Mutating a minibinder against Ureaplasma parvum UU063

The target is the uncharacterized protein UU063 from Ureaplasma parvum serovar 3.

Target sequence: MSKKIKIYLAGPLFTLAEINDRKQQASLIRKTFKDELPNYELDLFNPIEVNDELGANAHKPNIFFYESDIKFIDQTDIAIIDIDNTDDGTMAEMGYFVALQKHVKPTLKIYILNTDWRVHKHRNEVLNKFLDGMILSHCQYFTNFTDLLNHLLIELKK

Starting binder: SIEAEIRRLIAEIMRLVAELLERLAGSENYVDQRNRKGARKAEKNARDYQRYLALGYDPAEIRLQAQLYLAELRYIRAQ

The two are predicted to dock like this:
């Protein structure tokens, strides 16, 4: 009997590089589940893939995007959040996930990926104090995606 | 110097951002909205590069970031 798992993939998605990162991350997650976790049925939500299905000429109000994303967010088992450049929408989603974990779903896992080029020099100058405190208190923090995926594998194989 | 190259990259970024935001102004098209936000992100980041030099960030890293944003802006312009 396969176990269903819902994963929400968050991160900036406005530049070509950001879009490629989100699509590559999604591809690696799906391959990892196929190759290493065949007992799980993966339900992966990647907003850029959903938005691309709407088509380039779609004319949807902003609330449509919020409502579409929030339906999946509320049922998420694992949030994977790329906080590069502290994208405002991504930070809002991180805050929502932390509140959800803290008050509704304590089993929700929140994995943070920080690939910001500045972080190796001065962590405290890159991360807002409140954001860093939130990450330290409620999340698992990674500076590369491979380490994040390895951690995910270890946790799900338990 | 690498600092002079960074200043030239910043100036070119700002010029292209101004051009692209004017071209994309008011569009409700999904791709145009995304490209406007990408251009504004390039502008926001480029405004800080001189400050990052003063704070001791690696100029080679700053140049790379500027080059990546410039390539993004040129890609948007070519569409």

None of these binders was made or assayed, so every structure and outcome here is a prediction.

Step 1 makes N29->L, K37->W, G38->L and E61->R in the starting binder, our first template, and predicted affinity is about the same. L29 rests against target N57 but loses the hydrogen bonds to N57 and the A56 backbone, while L38 adds packing on target F14 and T15. W37 and R61 keep their predecessors' target partners, F14 and W117. Gains and losses may cancel, and the template stays.

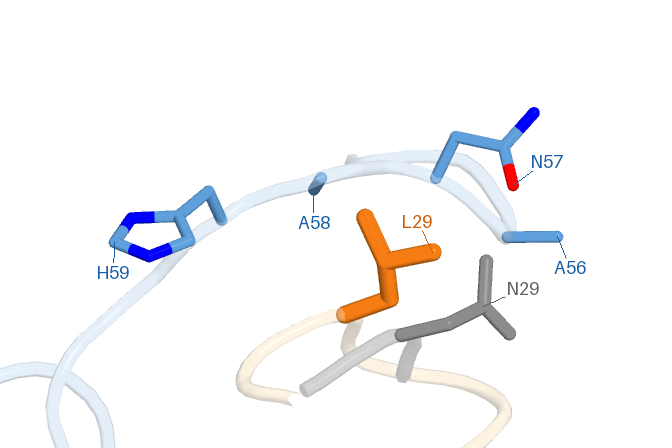
N29->L beside target A56, N57 and H59, with the old side chain gray, the new one orange and target residues blue. Only one of the repeated predictions is pictured each time, with dashes for its possible hydrogen bonds; the text follows the consensus of the predictions, so the two can differ.

Step 2 combines Y30->R, N45->K, Y49->L and E72->D, and underperforms badly in silico. In the template, Y30 meets target N51 and A56, N45 hydrogen-bonds to target N85, and E72 lies against target T15 and L16, while Y49 has no stable partner. The mutant cannot be placed reliably, so contacts cannot single out a cause. It is dropped.

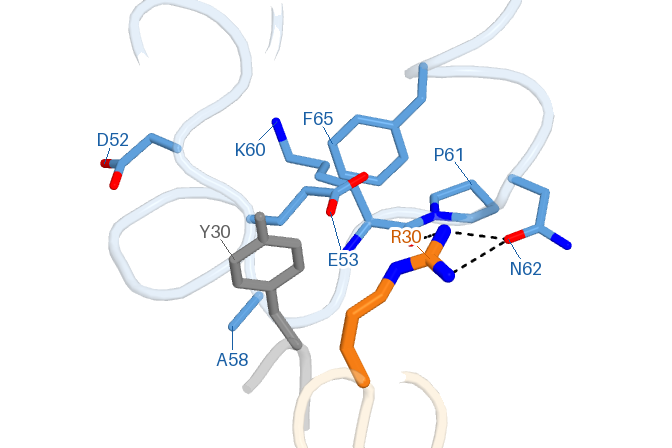
Y30->R with target E53, A58, K60, N62 and F65.

Step 3 tries N29->W, R34->I, Y52->A and E72->L, and predicted affinity is far lower. The original side chains all make polar contacts, including a salt bridge from R34 to target D52 and a hydrogen bond from Y52 to target R118. Nonpolar replacements cannot supply these, a plausible cause, though the new binding mode is uncertain. None is kept.

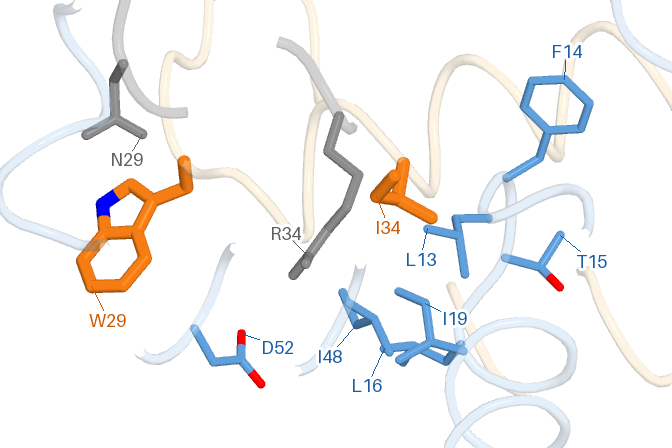
R34->I and N29->W with target L13, F14, I19 and D52.

Step 4, Q65->F in helix 3, underperforms in silico and is discarded. Q65 sits against target W117, where an aromatic ring might seem attractive, yet the mutant has no dependable docking. Perhaps the rigid, bulkier ring does not fit.

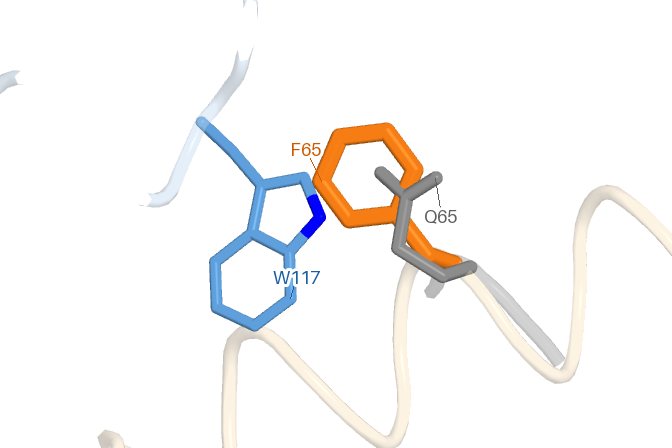
Q65->F next to target W117.

With V31->W in helix 2, step 5 ties the template in silico. Tryptophan keeps valine's contact with target A56 and also reaches D52, but nearby binder N29 loses its hydrogen bonds, possibly offsetting the added surface. V31 stays.

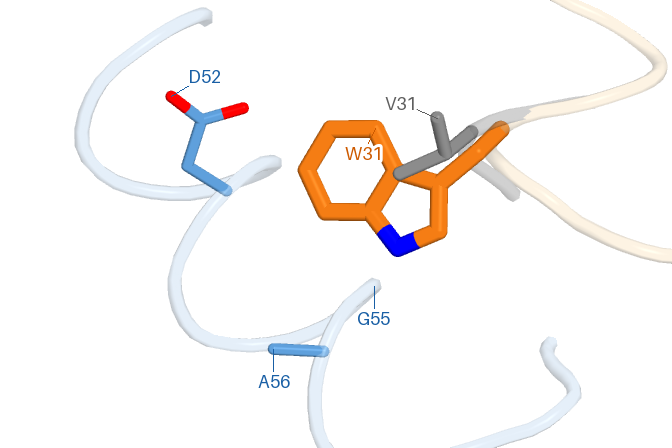
V31->W with target D52, G55 and A56.

Step 6 makes Y75->R in helix 3, and predicted affinity is slightly higher. The tyrosine has no lasting target contact, whereas arginine lies against target L16, probably using the hydrocarbon part of its long side chain. Binder E72 gives up its own packing there, which may limit the gain. This becomes the template.

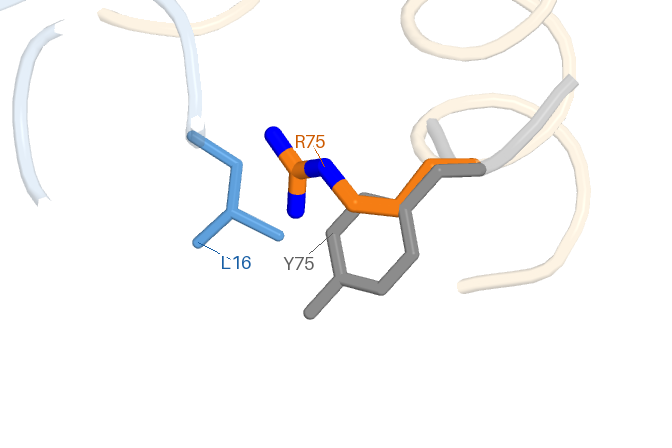
Y75->R next to target L16.

Step 7 brings Y30->R, G38->V, Y57->F and E72->D, and outperforms the template in silico. Where Y30 touches target N51 and F65, R30 lies along E53, A58 and F65 and hydrogen-bonds to N62 and the backbones of A58 and K60. Arginine's several donors suit such backbone carbonyls. V38 covers target F14, which glycine only grazes. F57 keeps target W117 and R118 but leaves H122, and D72 keeps the backbone hydrogen bond to target L16 while restoring packing there. Binder N29 loses its hydrogen bonds.

All four carry forward, with their shares unresolved. Since Y30->R and E72->D also appear in step 2, suspicion there shifts toward N45->K or Y49->L, although the backgrounds differ.

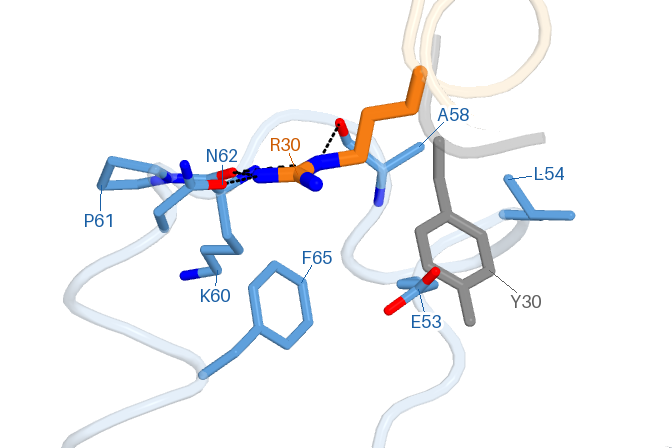
Y30->R among target E53, A58, K60, N62 and F65.

In step 8, R30->F, Y52->A, F57->Y and D72->N give much lower predicted affinity and are rejected. No trustworthy complex emerges. Phenylalanine cannot reproduce R30's hydrogen bonds, and alanine removes the ring facing target W117 and R118, so two separate patches may be weakened at once.

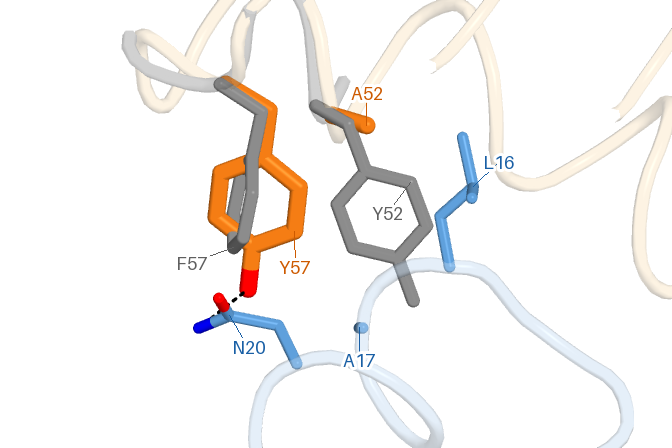
F57->Y and Y52->A near target L16, A17 and N20, with the old binder overlaid on the new pose.

Step 9 makes the loop mutation F57->Y alone, and it underperforms in silico. Tyrosine keeps target W117 and R118 and adds H122, but binder R30 loses packing on target A58 and F65, and binder N45 loses its bond to target N85. Accommodating the hydroxyl may shift the whole binder. F57 stays, and probably contributes to the gain in step 7.

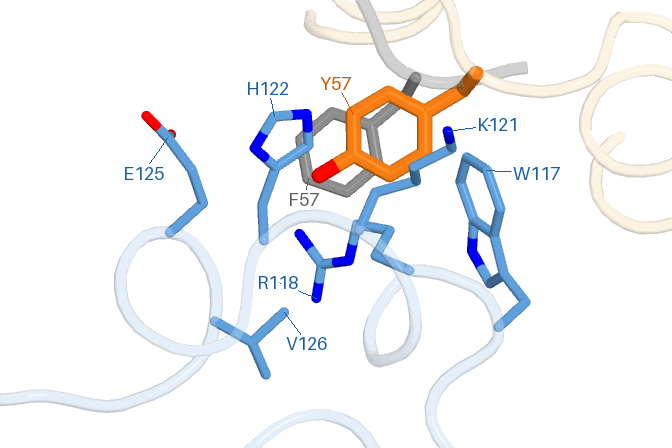
F57->Y with target W117, R118, K121 and H122.

Step 10 is A39->V in helix 2, and predicted affinity is higher. Neither residue makes steady contact with the target. Binder R34 gains packing on target E53 while N45 loses its hydrogen bond, which hardly explains the result. Valine may improve the binder's own packing, and it joins the template.

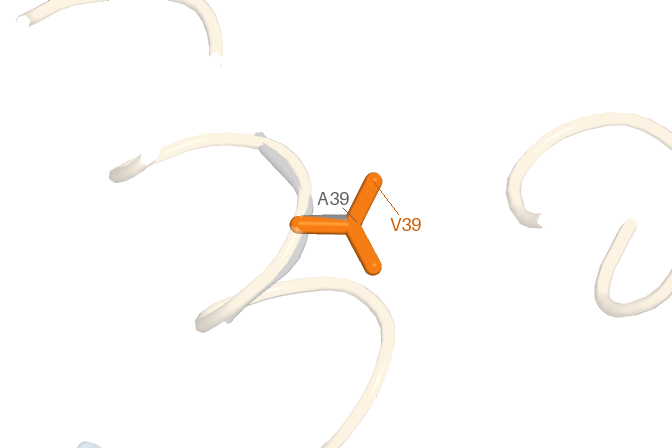
A39->V, with no target residue near enough to draw.

Step 11, L55->E in helix 2, leaves predicted affinity essentially unchanged. Leucine only brushes target K121 and E125, and glutamate puts a negative charge near E125. Binder Y52 gains a hydrogen bond to that same residue, perhaps compensating for the repulsion. The template is retained.

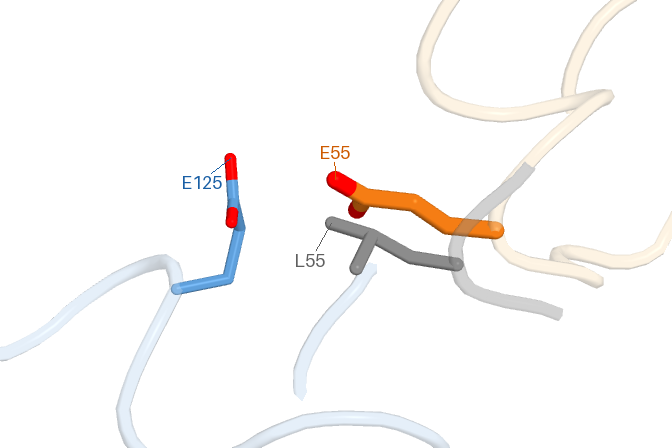
L55->E near target E125.

Step 12 combines K41->L, N45->H, L55->E and R74->E, and outperforms in silico. Position 41 trades a salt bridge with target E18 for packing on N85, and H45 hydrogen-bonds to N85, which the shorter asparagine scarcely reaches in the template. Binder K37 gains a salt bridge to target D87. E55 only skims the target and position 74 has no steady contact, so the N85 pair is the likeliest source, though it is not isolated. All four enter the template.

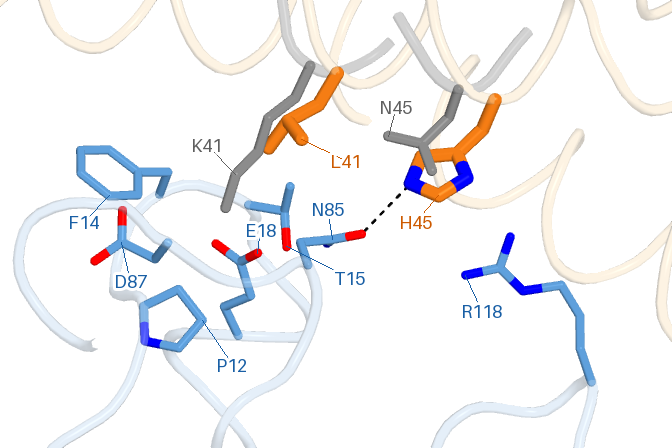
K41->L and N45->H with target F14, E18, N85 and D87.

Step 13 applies V38->G, E55->L, D72->N and R75->H, and predicted affinity is far lower. Glycine gives up valine's packing on target F14 and T15. N72 keeps the backbone bond to target L16 but no longer packs against it, while H75 still does. The salt bridges from binder R34 to target E53 and from binder K37 to target D87 also vanish. A looser fit across this patch seems likely, and the set is dropped.

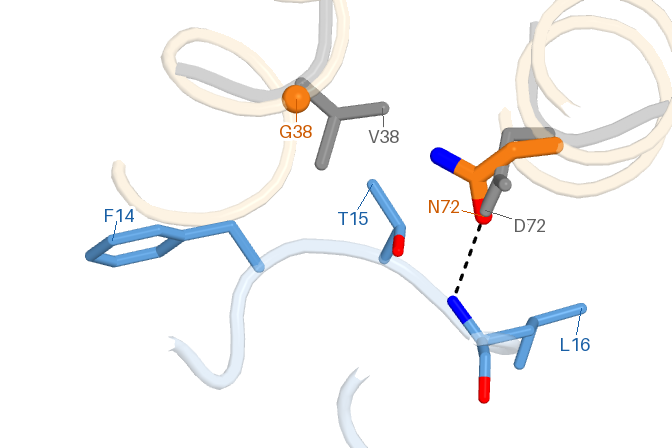
D72->N and V38->G with target F14, T15 and L16.

Step 14, with E28->P, R30->A, Y52->A and F57->Y, underperforms by a wide margin in silico. Position 28 has no steady partner either way. A30 loses arginine's entire network, and A52 still touches target W117 but lets go of R118. Y57 gains hydrogen bonds to target H122 and the R118 backbone, apparently too little to repay those losses. The template stands.

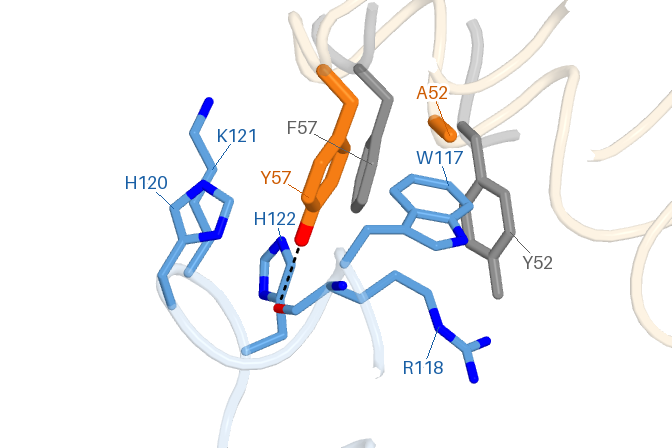
F57->Y and Y52->A with target W117, R118, H120, K121 and H122.

Step 15 makes R30->T, V31->F, R34->F and E61->I, and predicted affinity is much lower. In the template, V31 hardly reaches target L54 and E61 leans on target W117, while both arginines make extensive polar contacts. Losing those is a reasonable explanation, but the mutant's placement is too uncertain to confirm it. These mutations are dropped.

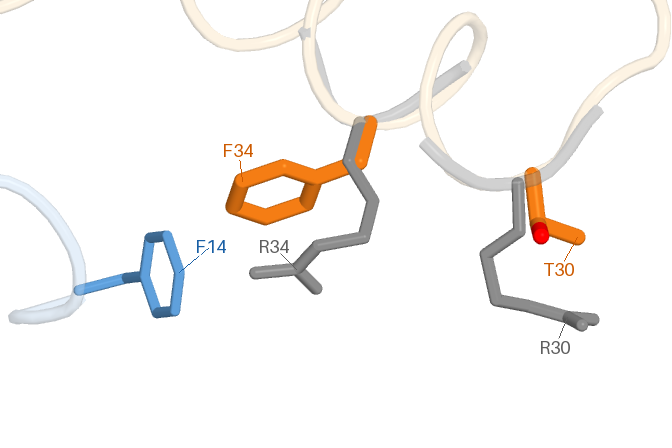
R30->T and R34->F near target F14, with the old binder overlaid on the new pose.

The best design comes from step 12. It has a confidently modelled interface and far higher predicted affinity than the start, and carries Y30->R, G38->V, A39->V, K41->L, N45->H, L55->E, Y57->F, E72->D, R74->E and Y75->R.

Final binder: SIEAEIRRLIAEIMRLVAELLERLAGSENRVDQRNRKVVRLAEKHARDYQRYLAEGFDPAEIRLQAQLYLADLERIRAQ

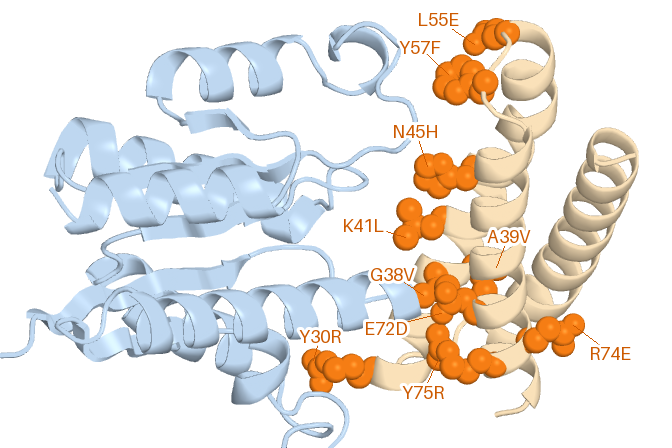
The final complex, with the target pale blue, the binder pale orange and side chains that differ from the start as orange spheres.

Against this target, the predictions favor long, positively charged donors early in binder helix 2. R30 bonds to target N62 and nearby backbone, R34 to target E53 and the L13 backbone, and K37 to target D87 and D88. Further along, they favor a compact hydrophobic residue at 38 over target F14 and T15, valine at 39 despite its lack of contact, and leucine at 41 with histidine at 45 around target N85.

Target W117 and R118 are best served in the models by binder Y52 and F57, with E61, I62 and Q65 also surrounding the tryptophan. At target L16, the favored pair is binder D72, accepting a backbone hydrogen bond, and R75, packing alongside.

The predictions argue directly against phenylalanine at binder position 65 and tyrosine at 57. Every variant replacing R30, R34 or Y52 also fares far worse, though always alongside other mutations. Extra contact from a larger side chain is no assurance of higher predicted affinity, so check what each mutation costs elsewhere in the interface.